# Minibinder variants against an FkbM family methyltransferase

The target is an FkbM family methyltransferase from Phenylobacterium sp.

Target sequence: MTARLVRPERNTSYALGGVDVVLKSILRDVQVGTYLDIGANHPVNYSNTYLFYEMGWSGFAVDGNIAYMVDWSKNRPRDKFLNEIVTDSRKTVIFEIFPDSTMSTIEKSTGERYRKRFDSSEINEIECESTTIFEIYRSTIKTEVHLMSIDIEGEEINALRGARLDVFRPGVVCVEIKSVSVHNIRDNEVYQYMEGFGYHLIAKMPLDSIFVDTRKPYLSWIPDGIV

Starting binder sequence: SNEDVDEYNLKKLLRFYEKQIKKFKKFVKKSKKSGKIDEKKYKKRYKQVLVLYELLKKLKEFVNKKELDKAFKYAEKFKENVNEYKKFVN

A model of the two together, with the target as the first chain:
């Protein structure tokens, strides 16, 4: 009686832990939207946004490592790659690029840990001026952002402080928060910051936490009592 | 505009690639001097450095002419050649 079997829906996932599939479910009412990927890294491998690109979405990728530009141009031509370093303000920073491209950072303690793993001749240091999420939004994007993904190796809270979340309101914010359990998440600095701007935690994944602004029309399917 | 952002990125990439070639060239010379590679391997690696310089020259040319599609193609060729060299060094 094979004719009565219902074939399960299959999903491809590119993100660690299936975060992109979870984000797809939350954003079910957005057919073709826009993302902002902060700390974008590789355009396909472990991307929180590549699944949406395949669905017809487009957006903006921000990373301090200019070497990724070629990969983005080749694999995601609808998207715009911005070689910028995001912090809480415009300021002079030293950006360290390690041989493993996933280890680029401006955070001093993280950089000191990485320096112990590599020969100094293998490390590229770039002095440049940082920017903020709000400046990128105001100067370059200027439209609704449905999904903002933030993974910048320990600088997430500073990036959020520069986002002007009172004015710039991505519907869904996916931010990496390491080493925090579901039991302790309410004590976390990023959690408290997001709650202070009316964003509510809808999912806590091992590495990523997903916040939503339920006042967005495309998130109205989320019941008021759930978040 | 989008073309303005692409041109700006390509100019940054040019500076990054110039630094990469210089580092690779120094690595090849250091390897010969320390005895890690013989004369035959040194000549082969140095020819690879020259290929990278030729690709960079083409990339510069197309960036200066604002032929950005061609510039991107040479940027890809440059990265592919660097990745091939890394397979044999590592």
């Amino acid at each position: 009686m094979t004719a009565r079997l219902v074939r399960p829906e299959r999903n491809t996932s590119y993100a660690l832990g299936g975060v992109d599939v979870v984000l797809k479910s939350i954003l079910r009412d957005v057919q073709v939207g826009t993302y902002l990927d902060i700390g974008a890294n590789h355009p396909v491998n472990y991307s929180n946004t590549y699944l949406f690109y395949e669905m017809g979405w487009s957006g903006f990728a921000v990373d301090g490592n200019i070497a990724y530009m070629v990969d983005w141009s080749k694999n995601r031509p609808r998207d715009k790659f911005l070689n910028e370093i995001v912090t809480d303000s415009r300021k002079t920073v030293i950006f360290e690029i390690f041989p493993d491209s996933t280890m680029s950072t401006i955070e001093k303690s993280t950089g000191e840990r990485y320096r112990k793993r590599f020969d100094s001749s293998e490390i590229n240091e770039i002095e440049c001026e940082s920017t903020t999420i709000f400046e990128i939004y105001r100067s370059t994007i200027k439209t609704e952002v449905h999904l903002m993904s933030i993974d910048i190796e320990g600088e997430e809270i500073n990036a959020l402080r520069g986002a002007r979340l009172d004015v710039f309101r991505p519907g869904v914010v996916c931010v990496e928060i390491k080493s925090v359990s579901v039991h302790n998440i309410r004590d976390n600095e990023v959690y408290q910051y997001m709650e202070g701007f009316g964003y509510h935690l809808i999912a806590k994944m091992p590495l990523d936490s997903i916040f939503v602004d339920t006042r967005k029309p495309y998130l109205s399917w989320i019941p008021d009592g759930i978040v | 505009s989008n073309e303005d952002v692409d041109e700006y990125n390509l100019k940054k990439l040019l500076r990054f690639y110039e630094k990469q070639i210089k580092k690779f060239k120094k690595f090849v010379k250091k390897s010969k001097k320390s005895g890690k590679i013989d004369e035959k391997k040194y000549k082969k690696r140095y020819k690879q450095v020259l290929v990278l310089y030729e690709l960079l020259k083409k990339l510069k040319e197309f960036v200066n002419k604002k032929e950005l599609d061609k510039a991107f193609k040479y940027a890809e060729k440059f990265k592919e050649n660097v990745n091939e060299y890394k397979k044999f060094v590592n």

Every structure and every effect on binding described here comes from computation, not measurement.

1. The binder swap is K to Q at position 79, in helix 3. The lysine forms a salt bridge with target D71, hydrogen bonds to the target A67 backbone and rests against target V70. The variant ranks about level with the starting design, which remains the parent sequence. Glutamine only grazes target A67, suggesting that the lysine's contacts are dispensable.

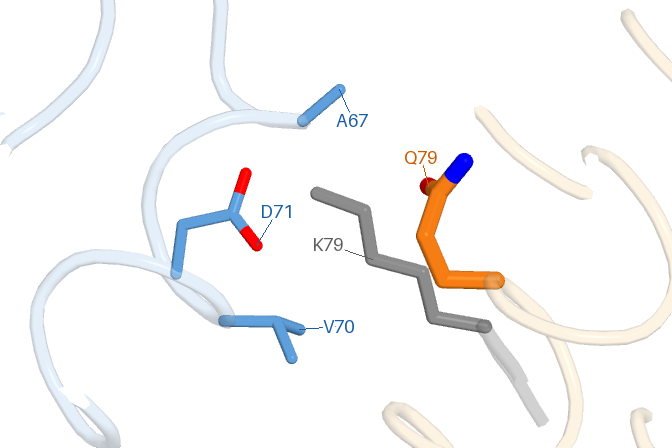
K to Q at position 79, with the old side chain gray, the new one orange and target A67, V70 and D71 blue. These views use one predicted model apiece and draw its polar contacts as dashes; the description keeps to bonds found in a majority of the models.

2. Helix 1 takes D to S at position 6 and N to H at position 9. The aspartate pairs with target K80, while the asparagine contacts target I66 and M69 and hydrogen bonds to the target F81 backbone. Predicted binding is essentially unchanged. Serine makes little contact, but histidine lies against target M69, L82, N83 and E84. Its hydrogen bond to the target N83 backbone may replace the asparagine's.

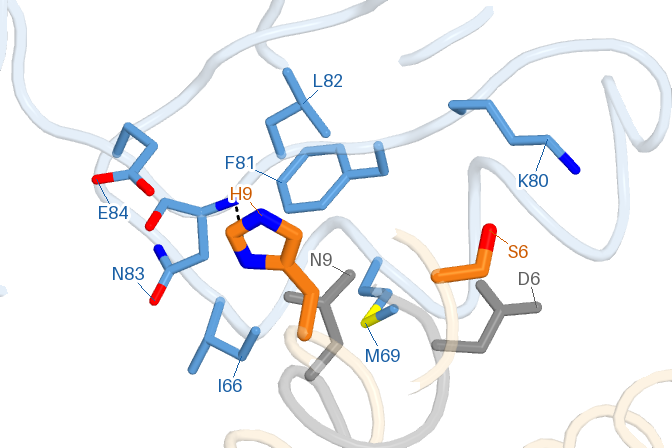
N to H at position 9 and D to S at position 6, with target M69, K80, F81 and N83.

3. The swap is K to R at position 30, a helix 1 site with no stable target contact. The ranking holds steady. Arginine finds no lasting partner either.

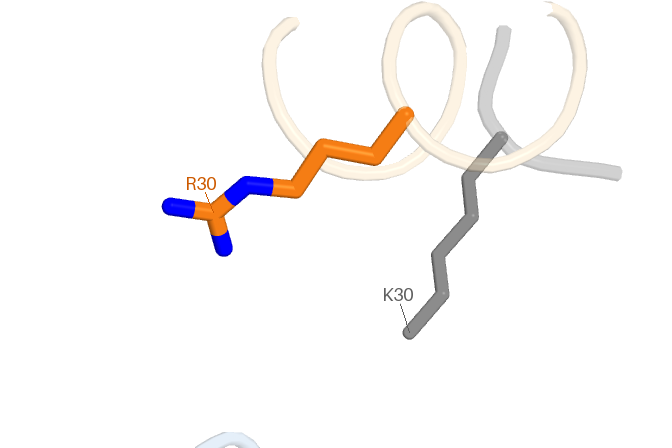
K to R at position 30, with no target residue near enough to draw.

4. Y to S at position 8 replaces a helix 1 tyrosine that does not consistently touch the target. By the model, this variant is more likely to bind, and it becomes the parent sequence. Serine makes no stable contact either, and binder K12 loses a hydrogen bond to target N83. The contacts do not explain the gain.

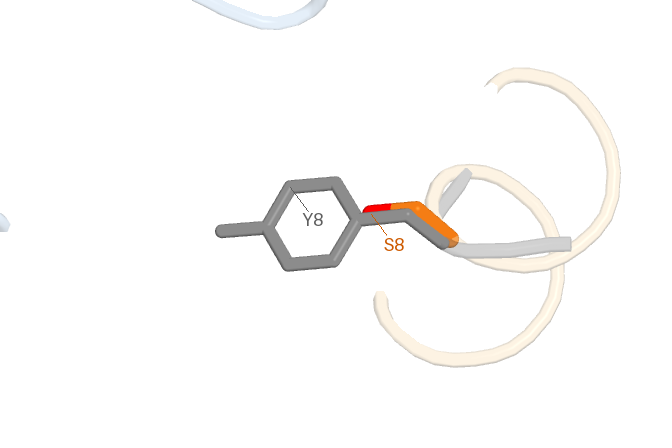
Y to S at position 8, with no target residue within drawing range.

5. This variant combines F to H at position 16 and K to R at position 23, both in helix 1. The phenylalanine sits against target I66, A67 and I97, and the lysine hydrogen bonds to the target I123 backbone. The pair is expected to make little difference. Histidine retains only target I66, and arginine leans on target N124, so the phenylalanine's broader packing may not be essential.

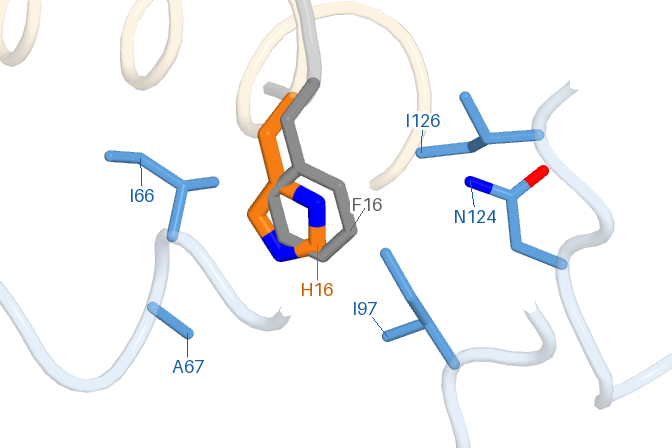
F to H at position 16, with target I66, A67 and I97.

6. The swaps are N to M at position 9 and L to I at position 10. Both old residues touch target M69, and the asparagine also meets target I66 and bonds to the target F81 backbone. The variant ranks far lower and is dropped. It cannot be placed reliably on the target. Methionine's lack of the asparagine's polar amide is a plausible cause, though the branched isoleucine may contribute.

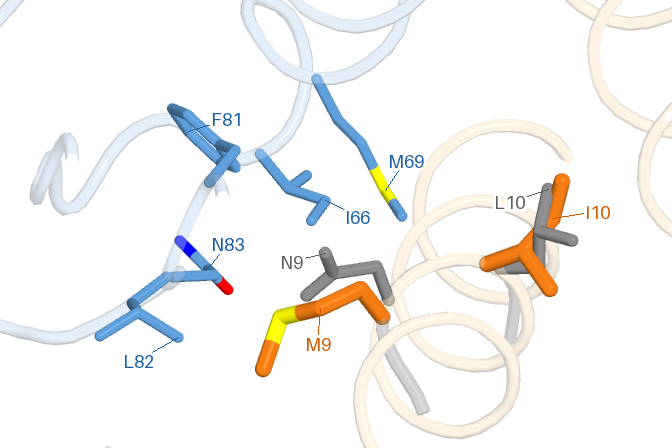
N to M at position 9 and L to I at position 10, with target I66, M69 and F81.

7. N to K at position 90 alters the binder's terminal loop residue, which has no regular target partner. The variant is about as likely to bind, by the model. The binder shifts on the target, but lysine makes no lasting contact.

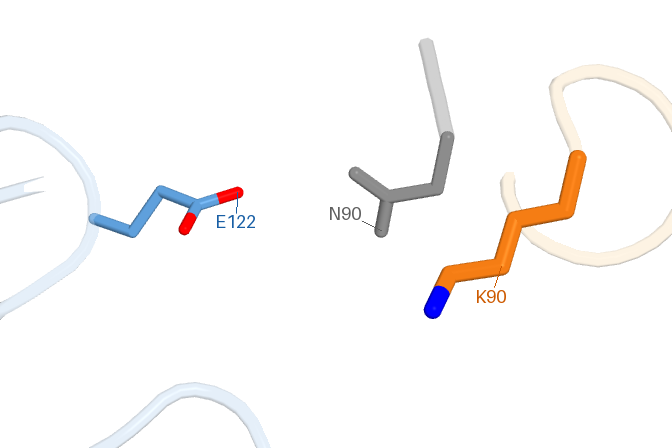
N to K at position 90, with target E122.

8. Here N to Y at position 9 accompanies F to R at position 16. The asparagine bonds to the target F81 backbone beside target I66 and M69, and the phenylalanine covers target I66, A67 and I97. The pair is expected to hurt greatly and is discarded. No reliable binding arrangement emerges. Tyrosine may be too bulky, or charged arginine may suit the hydrophobic patch poorly, and the two effects cannot be separated.

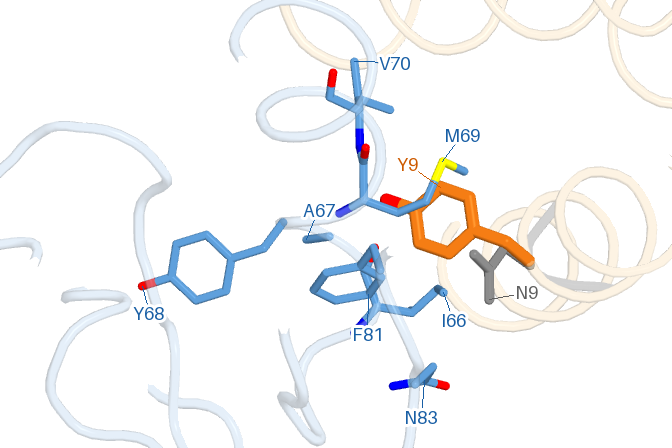
N to Y at position 9, overlaid on the parent's pose, with target I66, M69 and F81.

9. Helix 1 receives V to L at position 5 and F to R at position 27. The valine lies against target K80 and L82, while the phenylalanine has no stable contact. The variant ranks higher, and both swaps enter the parent sequence. Leucine keeps the same partners and may fill the space better. Arginine just brushes target E122, where opposite charges could attract. Either swap could be responsible.

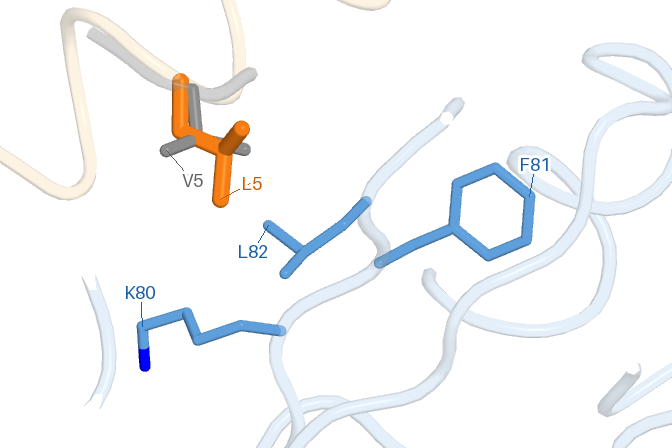
V to L at position 5, with target K80, F81 and L82.

10. The swap is K to R at position 12, in helix 1. The lysine contacts target I66 and N83 and hydrogen bonds to the latter's backbone. The predicted effect is neutral. Arginine preserves these contacts and adds a bond to the target N83 side chain, while binder K79 loses touch with target V70. Either long, basic residue seems to serve.

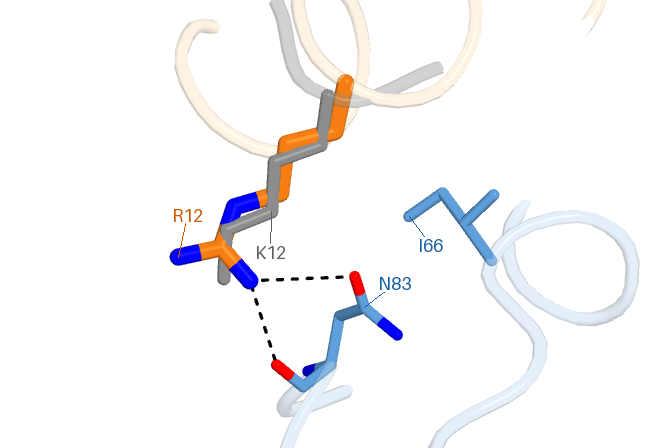
K to R at position 12, with target I66 and N83.

11. Helix 3 takes F to L at position 72 and K to I at position 86. The phenylalanine rests on target M69 and S73, and the lysine scarcely reaches target P99. Together the swaps are expected to help, and both join the parent sequence. Leucine keeps the phenylalanine's partners, isoleucine settles against target P99, and binder F16 trades target A67 for I97. Nonpolar contact with the proline ring is a plausible benefit, but neither swap is tested alone.

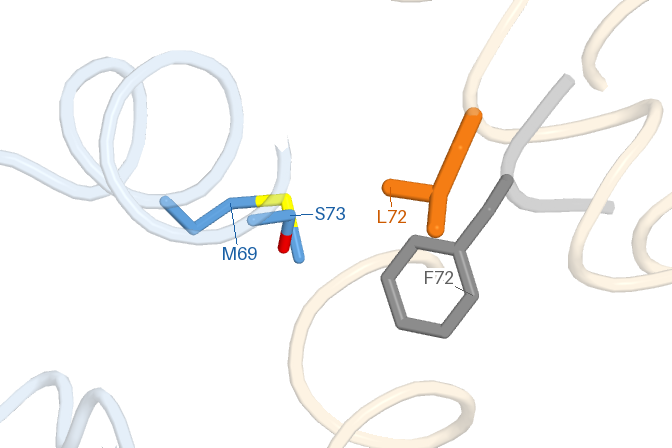
F to L at position 72, with target M69 and S73.

12. K to Y at position 79 replaces the lysine that pairs with target D71 and bonds to the target A67 backbone. By the model, this variant is less likely to bind, so lysine stays. Tyrosine only skims target D71 and S101. Glutamine gives up the same bonds without penalty in variant 1, so the ring's bulk is a likelier cause than the lost charge alone.

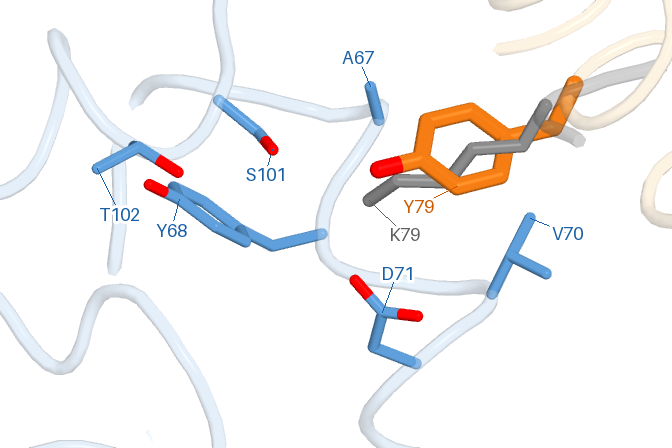
K to Y at position 79, with target A67, D71 and S101.

13. The swaps are K to S at position 23 and I to R at position 86. The lysine touches target S121 and bonds to the target I123 backbone, while the isoleucine contacts target P99. The variant ranks alongside the parent sequence, which is retained. Serine hydrogen bonds to the target S121 backbone, and arginine both lies against target P99 and bonds to its backbone. These contacts may stand in for the old ones.

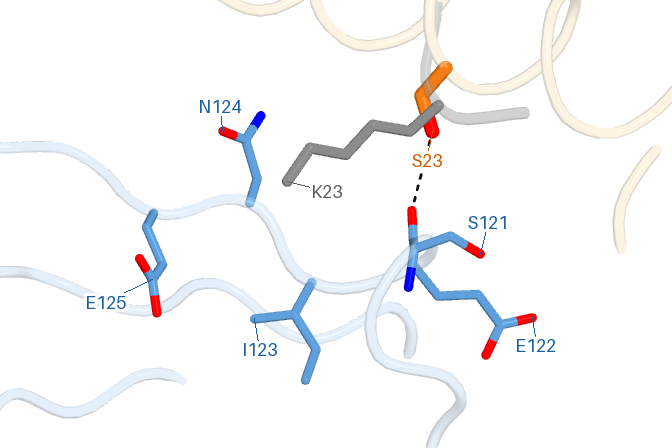
K to S at position 23, with target S121, I123 and N124.

14. K to R at position 12 is tried on the updated parent sequence, where lysine still contacts target I66 and N83. The ranking hardly moves. Arginine again keeps the backbone bond to target N83 and adds one to its side chain, apparently without net benefit.

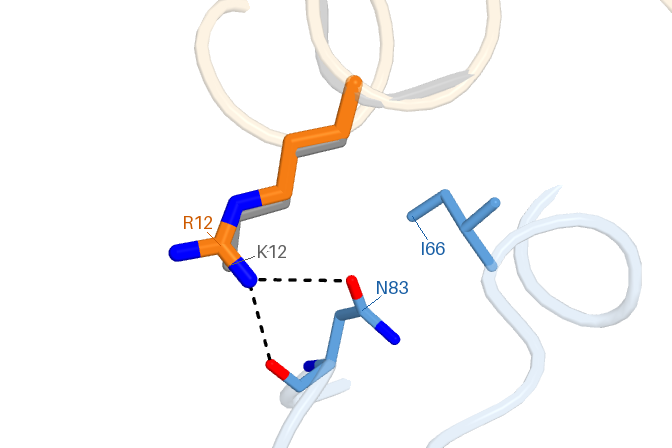
K to R at position 12, beside target I66 and N83.

15. The swap is D to Q at position 6, where the aspartate now has no stable target contact. The variant ranks higher and becomes the parent sequence. Glutamine hydrogen bonds to target S73, probably because its longer side chain can reach the serine. Removing a negative charge may also matter.

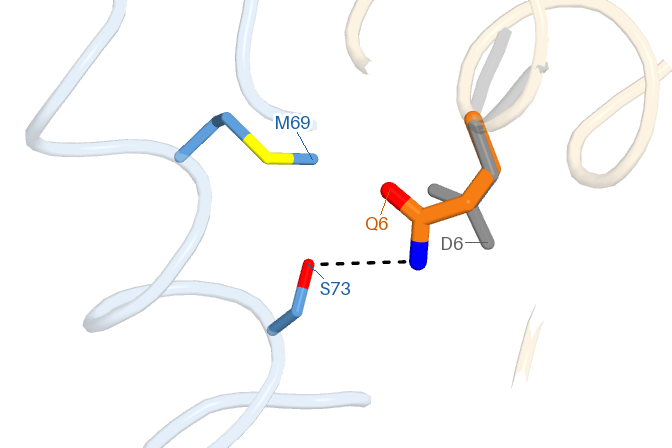
D to Q at position 6, with target M69 and S73.

16. This variant pairs L to K at position 5 with E to L at position 76, in helix 3. The old leucine contacts target K80 and L82, while the glutamate lies against target V70 and forms a salt bridge with target K74. By the model, binding is far less likely, and neither swap is kept. The new lysine retains only target L82, and the new leucine touches target K74 without pairing charges. Binder K23, R27 and L72 also lose packing against target I123, E122 and M69, respectively, though binder R27 picks up target S121. Repulsion from target K80 and the missing salt bridge could both contribute.

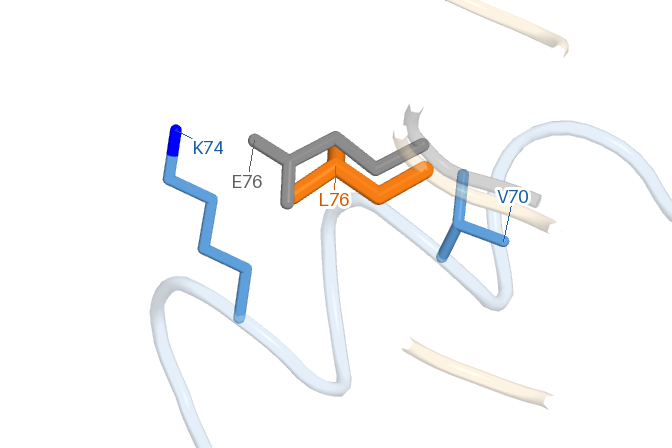
E to L at position 76, with target V70 and K74.

17. K to R at position 12 is combined with K to Q at position 79. The first lysine contacts target I66 and N83, and the second pairs with target D71. The combination is expected neither to help nor to hurt. Arginine adds its bond to target N83, and glutamine grazes target A67 and T102. The result matches the neutral effect of each swap alone.

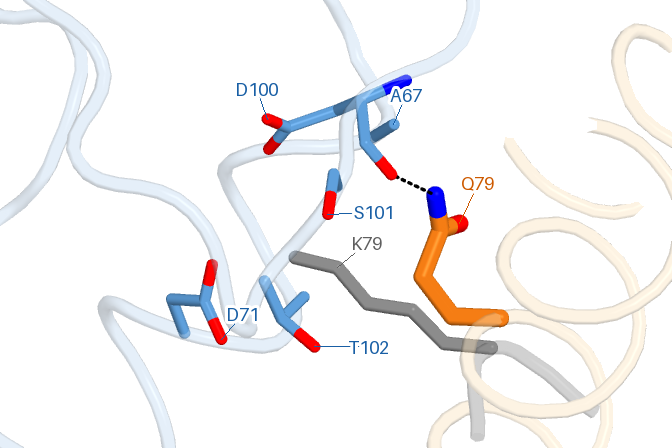
K to Q at position 79, with target A67, D71 and T102.

18. The swaps are N to L at position 9 and K to R at position 12. Both old residues touch target I66, and they bond to the backbones of target F81 and N83, respectively. The variant ranks far lower and is set aside. It has no dependable placement on the target. Because the arginine is tolerated in other variants, leucine is the likely cause, perhaps because its side chain cannot hydrogen bond to the target strand.

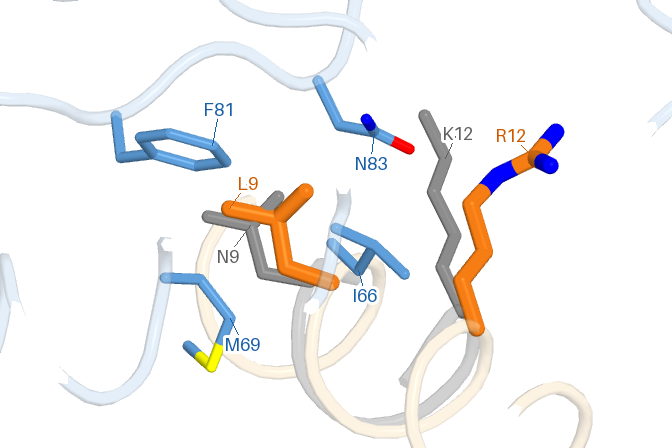
N to L at position 9 and K to R at position 12, overlaid on the parent's pose, with target I66, F81 and N83.

The best design is variant 15, which ranks far higher than the start and has a confidently predicted interface. It carries the new binder residues L5, Q6, S8, R27, L72 and I86.

Final binder sequence: SNEDLQESNLKKLLRFYEKQIKKFKKRVKKSKKSGKIDEKKYKKRYKQVLVLYELLKKLKEFVNKKELDKALKYAEKFKENVNEYIKFVN

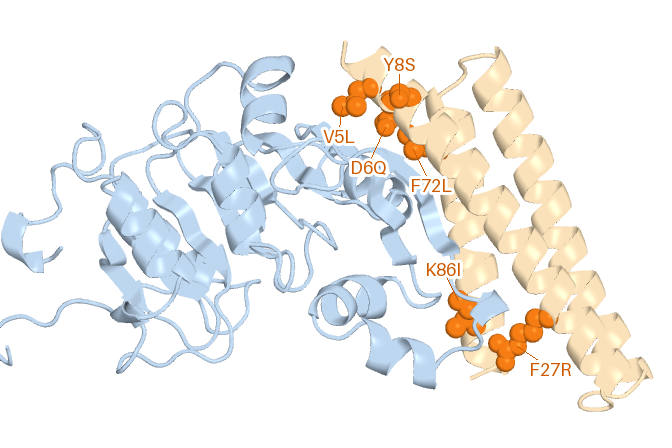
The final complex, with the target pale blue, the binder pale orange and side chains changed from the start as orange spheres.

The predictions favor a binder that covers target I66 and M69 with largely nonpolar side chains, here binder L10, L13, F16 and L72, while hydrogen bonding to the neighboring strand at target F81 and N83. Binder position 9 appears to need a compact hydrogen bonding residue, with asparagine retained and histidine tolerated in one paired swap. Position 12 accepts lysine or arginine.

Around this core, the predictions favor glutamine at binder position 6, facing target S73, and serine over tyrosine at position 8. With support only from paired swaps, they also favor leucine at 5 and 72, isoleucine at 86 against target P99 (arginine also appears tolerated), and complementary charges, with binder E76 opposite target K74 and binder R27 opposite target E122. Binder K30 and K79 form salt bridges with target D119 and D71 in the final model, although glutamine serves as well at 79. The predictions disfavor nonpolar or bulky residues at position 9, tyrosine at 79, and lysine at 5 combined with leucine at 76.